# Shaping a nanobody against DNA topoisomerase IV subunit A

The target is subunit A of DNA topoisomerase IV, the bacterial enzyme that unlinks newly copied chromosomes. This sequence comes from an unclassified member of the Hydrogenophilales and may represent a single domain.

Target sequence: MAVEDGQIPLPPVPTTGDWVAVAASNGKALVFPIEEVKEGTGGKGVQLIKLDAGEKMTALTVFDGQTLMVEGAGKGKRSGRLKLSGENLARYRTHRAKKGSLLEKGMVASRLWKD

Starting nanobody: EVQLLESGGGLVQAGDSLRLSCAASGRTFIIVIKGWFRQAPGKEREFVAAIFRFMGDTYYADSVKGRFTISRDNAKNTVYLQMNSLKPEDTAIYYCAARRAYDGERLVRVSDYEYWGQGTQVTVSS

The two are predicted to dock like this:
Amino acid sequence: MAVEDGQIPLPPVPTTGDWVAVAASNGKALVFPIEEVKEGTGGKGVQLIKLDAGEKMTALTVFDGQTLMVEGAGKGKRSGRLKLSGENLARYRTHRAKKGSLLEKGMVASRLWKD
Amino acid sequence: EVQLLESGGGLVQAGDSLRLSCAASGRTFIIVIKGWFRQAPGKEREFVAAIFRFMGDTYYADSVKGRFTISRDNAKNTVYLQMNSLKPEDTAIYYCAARRAYDGERLVRVSDYEYWGQGTQVTVSS
Repeated sequence: MAVEDGQIPLPPVPTTGDWVAVAASNGKALVFPIEEVKEGTGGKGVQLIKLDAGEKMTALTVFDGQTLMVEGAGKGKRSGRLKLSGENLARYRTHRAKKGSLLEKGMVASRLWKD
Repeated sequence: EVQLLESGGGLVQAGDSLRLSCAASGRTFIIVIKGWFRQAPGKEREFVAAIFRFMGDTYYADSVKGRFTISRDNAKNTVYLQMNSLKPEDTAIYYCAARRAYDGERLVRVSDYEYWGQGTQVTVSS
């Protein structure tokens, strides 16, 4: 159950800031403050989540950093939902372009949205 | 509370170029994908192009690939459609669209876009 926490030099969660939530086909997800998504110089894009060969981003949203809804296929390939808040959400806080942490129940997310 | 406003439409000759702009206002920080759709007289609204706000990846309908270019200026909350080598078949109302989430699906479905402009007319005479 290794995660890449501790790489977020976070002050208290911003009260007015927005966060980016990203999930990938490897079952991982991460959230980071939207300020880390600098508009690319000359219009170039930025990486949101680190992916190995053959992996892809499966969901992306912007939310308030407090409660994140997740839908996807879990263990046994059945659709399920998670509601992440508090400490359960905190384990996904990191910086842009990191690998992220596995979602609970072996879920691969297909949707992310603000509660 | 996202408002989209298209501009840059007009009447041009076949072979000409035209650049459309779509300025976004309101809660623009929630938008992750912006796109262009068009609707010709008597036809359904169809996908033209889309761009991911952060990653910058672009997608095009086959009918415009190589002739149209979507781009964005995130600092201005604006997306552009550069239309080159225009044909009479490109005559349509062009709509800017935006969506707040990506779910791994194709970008072409009208029903997946939550925010729409009122459109700008492009007319290409032969």

The site on the target includes a strand from T58 to V62, the adjoining M57, and a hydrophobic patch around V20, I34, V37 and L48. Its charged residues include E39 and R111. Numbering is sequential along each chain and follows no antibody scheme.

All structures and binding outcomes here come from computer prediction, not measurement. Each variant is built from the incumbent, the best design so far, and compared with it.

## CDR3 and the target strand

Weaker or stronger: the binder with G56P+Y102L? Far weaker, by prediction, and no reliable bound structure emerges. In the incumbent, the binder's Y102 rests against target M57 and makes a backbone hydrogen bond with L60, while G56 in CDR2 grazes target G45. Leucine removes an aromatic ring and proline restricts a flexible backbone, so either replacement could be responsible.

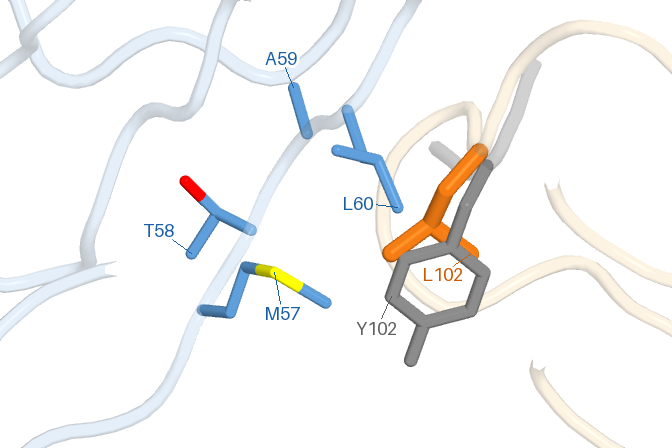
Y102L beside target M57 to L60, with the old side chain in gray, the new one in orange and target residues in blue. These views use one predicted model apiece and draw its polar contacts as dashes; the text follows the consensus of the predictions, so the two can differ.

Would the binder bind better or worse after D103L+G104Y? Much worse, the prediction says. The binder's D103 only brushes target T58, S110 and R111, and G104 just reaches T58. The variant cannot be placed with confidence, perhaps because this spot poorly accommodates the added hydrophobic bulk.

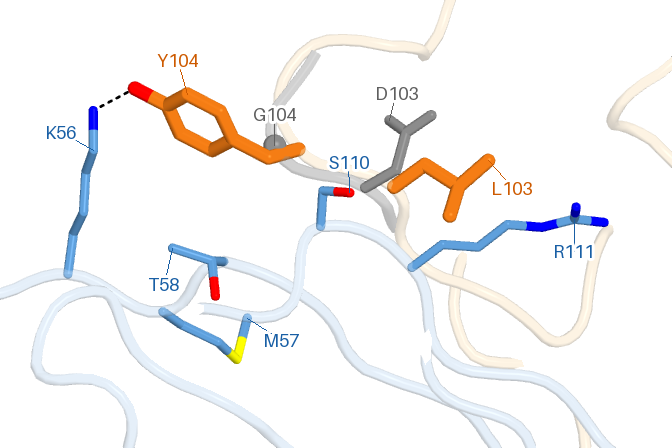
D103L+G104Y near target T58, S110 and R111.

## CDR2 and the hydrophobic patch

Does I30S+M55I give a better binder, a worse one or an equivalent? A worse one, as modelled. The binder's M55 lies against target L48, M57 and L60, whereas isoleucine keeps only L48, probably because its branched side chain has less reach. Binder position 30 skims target V62 either way, making M55I the likelier cause.

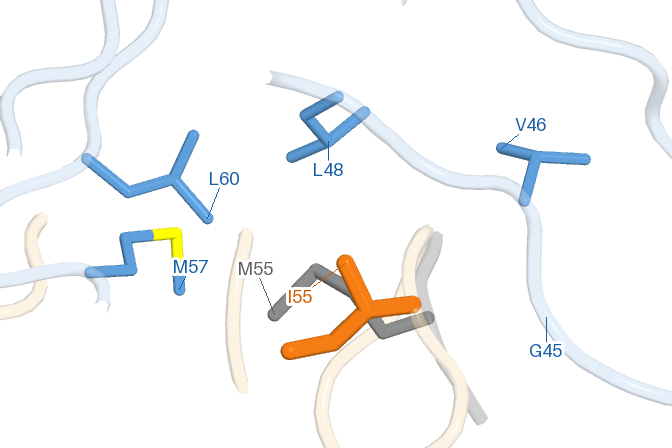
M55I with target L48, M57 and L60.

Is the binder weaker or stronger with M55R+G104L? Predicted weaker. Neither new residue holds a steady contact, and the binder shifts. Its F54 loses a backbone hydrogen bond to target V46, while its V32 and N74 leave target T61 and E39. A charged arginine plausibly suits methionine's greasy surroundings poorly, though G104L may contribute.

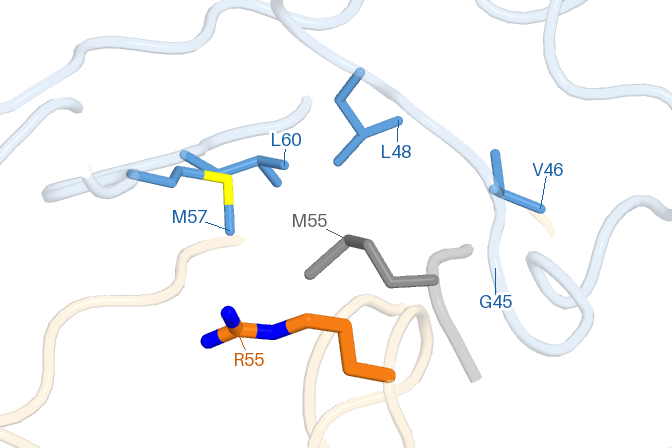
M55R with target V46, L48, M57 and L60.

Would binding be better or worse after F54I+R100K? It is expected to be far worse, with no dependable placement on the target. In the incumbent, F54 nestles among target V20, I34, V37, L48 and V62, a space isoleucine may fill poorly. The binder's R100 bonds to target T61 through its backbone, which lysine could also do in principle, but the two effects are not separated.

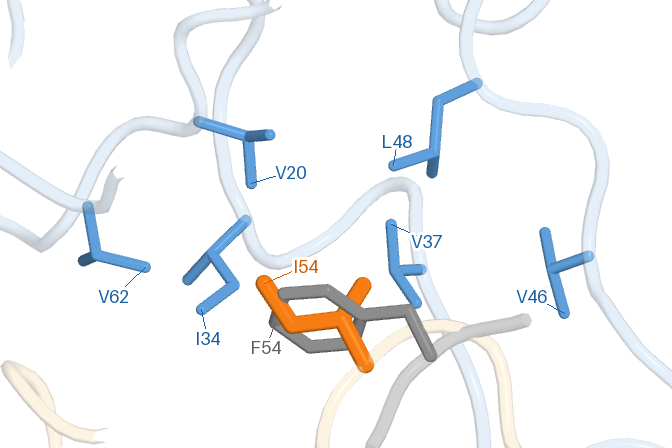
F54I among target V20, I34, V37, L48 and V62.

Consider F54L+Y102F: better binder, worse binder or equivalent? A worse binder, computationally. Leucine retains target V37 and L48 but gives up V20, I34, V62 and the backbone bond to V46. The binder's F102 preserves tyrosine's contacts and adds target T58, so suspicion falls on the smaller side chain at 54.

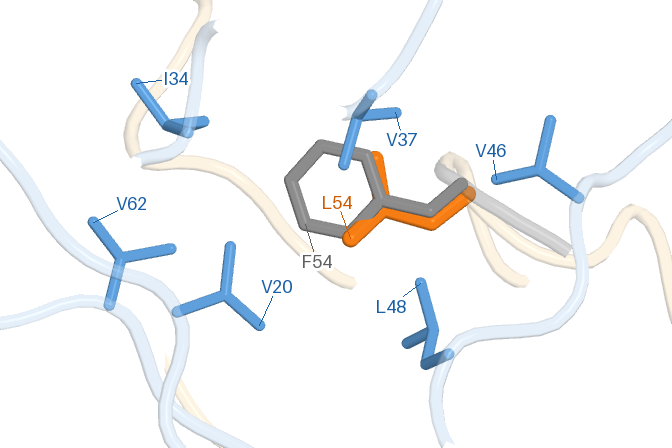
F54L among target V20, I34, V37, V46, L48 and V62.

## Around target M57 and the charged residues

Weaker or stronger: the binder with A101S+D103N? Stronger, by prediction, so this variant becomes the incumbent. The binder's N103 settles against target R111, which aspartate only brushed, while S101, like alanine, lightly touches target L60, T61 and L112. A neutral amide may fit here better than an acid, despite arginine's positive charge, but neither replacement is tested alone.

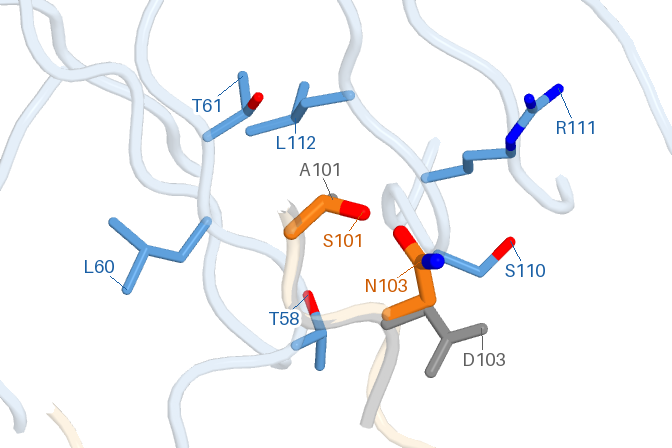
A101S+D103N near target L60, T61, R111 and L112.

Would the binder bind better or worse after F52W+N103A? Far worse, according to the model. Tryptophan keeps phenylalanine's contact with target M57 and adds L60, and the binder's R53 gains a salt bridge to target E39. However, its M55 loses L60, and A103 scarcely reaches target R111. The larger ring may crowd methionine while alanine gives up useful packing.

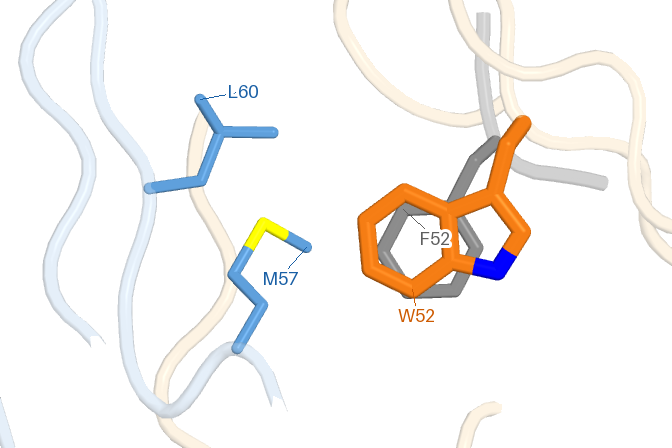
F52W beside target M57 and L60.

Does F52W+Y102D make the binder better, worse or equivalent? Worse, as computed, and it docks differently. The binder's Y102 had lain along target M57, T58 and A59, bonded to the L60 backbone. Aspartate instead forms a salt bridge with target R111 and leans on W113, while the binder's W52 leaves M57 and only grazes R111. The new charge pair apparently cannot make up for the lost strand contacts.

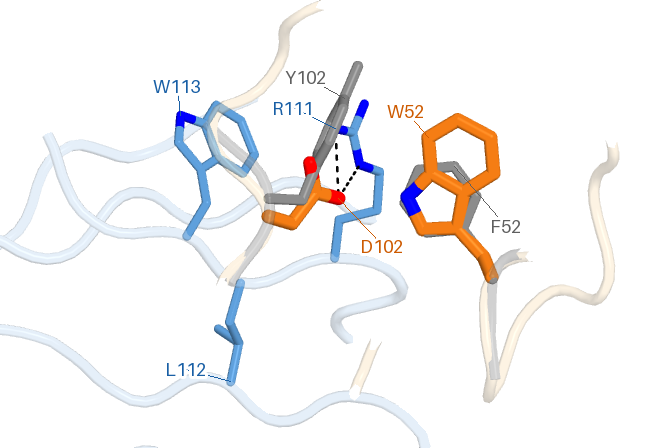
F52W+Y102D near target R111, L112 and W113, with the old binder laid onto the new pose.

Is the binder weaker or stronger with I30S+E105D? Predicted stronger, and both replacements join the incumbent. Serine lightly touches target V62, where I30 had no stable contact, and binder position 105 has no steady partner before or after. Elsewhere, the binder's R53 gains a salt bridge with target E39. The replaced residues' own contacts do not explain the gain.

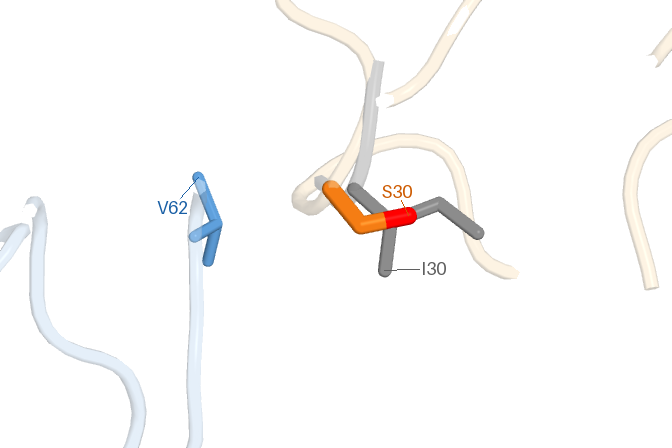
I30S beside target V62.

## Where CDR2 and CDR3 share the strand and patch

Would binding be better or worse after S101Y+Y102R? It is expected to be much worse, and no convincing complex appears. In the incumbent, S101 hydrogen bonds to target T61, and Y102 covers target M57 through L60. Tyrosine may be too large for serine's place, and arginine trades an aromatic ring for a flexible, charged chain.

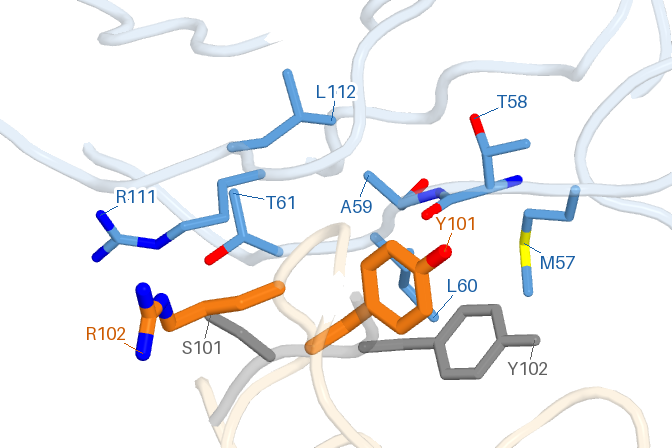
S101Y+Y102R near target M57 to T61 and R111, with the variant laid onto the earlier design's pose.

Consider F54L+G104L: better binder, worse binder or equivalent? A worse binder, as modelled. The binder's L104 keeps glycine's backbone bond to target T58 and adds packing against K56 and T58. Its L54 touches target V20 and V37 but loses I34, L48, V62 and the V46 bond. The links from binder R53 to target E39 and from binder R72 to target G43 also vanish. Again, leucine seems a poor substitute for the ring.

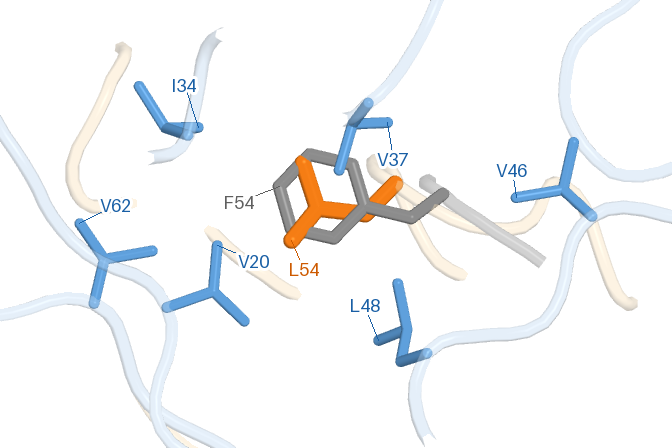
F54L with target V20, I34, V37, L48 and V62.

Weaker or stronger: the binder with Y102A+G104L? Far weaker, the prediction says. Alanine keeps the backbone bond to target L60 but none of tyrosine's packing. The binder's L104 now presses on target M57 and T58, and its F54 adds target V20 and E39, evidently without compensating. This suggests that backbone pairing at 102 needs side-chain support.

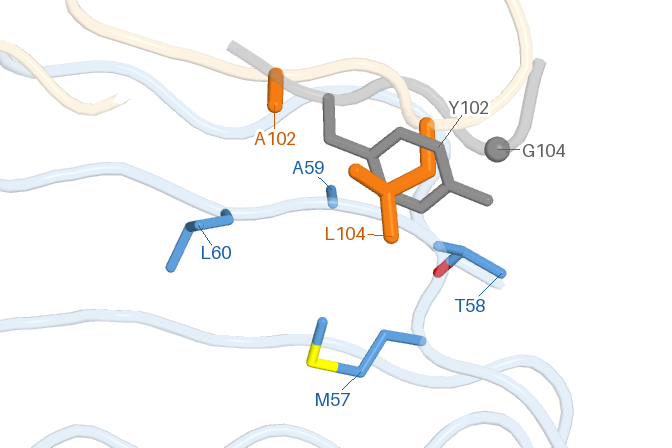
Y102A+G104L along target M57, T58, A59 and L60.

Would the binder bind better or worse after F54N+Y102M? Much worse, computationally, with no trustworthy structure to inspect. The variant removes both the ring in the target's hydrophobic patch and the ring along its strand. Polar asparagine is probably a poor partner for target I34, V37, L48 and V62, and methionine lacks tyrosine's flat face.

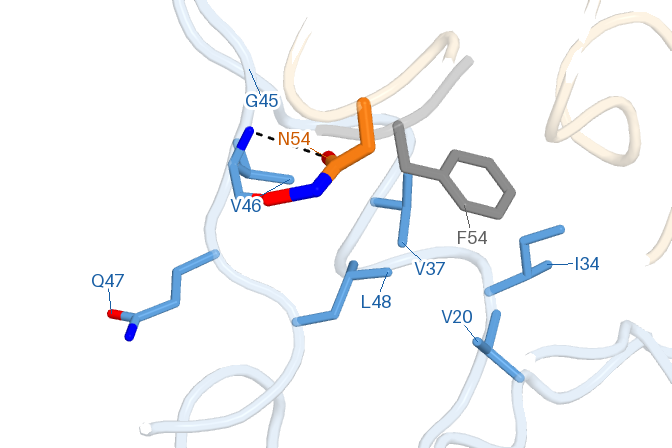
F54N among target V20, I34, V37, V46 and L48.

Does M55I+G104L give a better binder, a worse one or an equivalent? A far worse one, by prediction. Isoleucine again holds target L48 but loses M57 and L60, and the binder's F52 also leaves L60. New packing appears from L104 onto target K56 and T58, from R53 onto target E39, and from F54 onto target V20 and E39. These gains seem to matter less than methionine's reach, although G104L may carry its own cost.

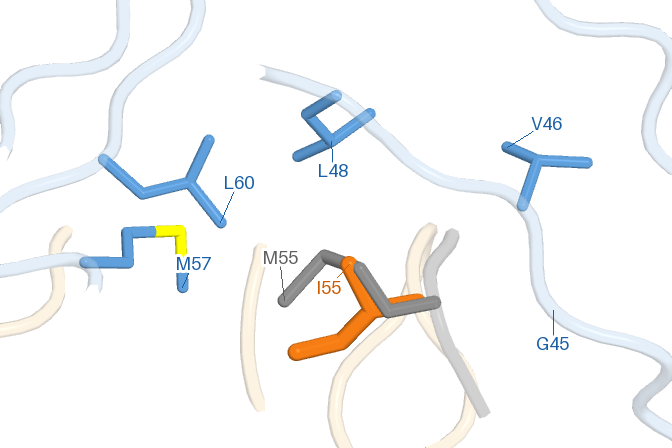
M55I beside target L48, M57 and L60.

## The whole interface

The best design carries I30S+A101S+D103N+E105D. It is predicted to bind far better than the starting nanobody, and its interface is modelled with confidence.

Final sequence: EVQLLESGGGLVQAGDSLRLSCAASGRTFSIVIKGWFRQAPGKEREFVAAIFRFMGDTYYADSVKGRFTISRDNAKNTVYLQMNSLKPEDTAIYYCAARRSYNGDRLVRVSDYEYWGQGTQVTVSS

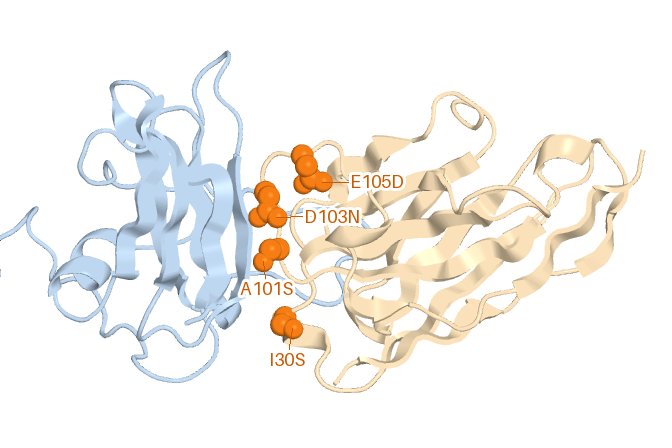
The final complex, with the target in pale blue, the binder in pale orange and side chains that differ from the start as orange spheres.

Because replacements come in pairs, preferences at single positions are inferences. The predictions favor a binder with a hydrophobic center: phenylalanine at 54 to fill the patch around target V37 and L48, long, unbranched methionine at 55 to span L48, M57 and L60, and phenylalanine at 52 against M57 and L60.

In CDR3, they favor aromatic Y102 lying along the target strand, with backbone hydrogen bonds from R100, Y102 and G104 to target T61, L60 and T58, respectively. Compact neighbors suit this arrangement: serine at 101 bonding to target T61, asparagine at 103 against target R111, and glycine at 104. The binder's R53 and R72 add polar links to target E39 and G43.

The predictions discourage losing the ring at binder position 54 or 102, branching or charge at 55, tryptophan at 52, and bulky side chains at 101, 103 or 104. Added contacts elsewhere do not appear to repay the loss of the central packing.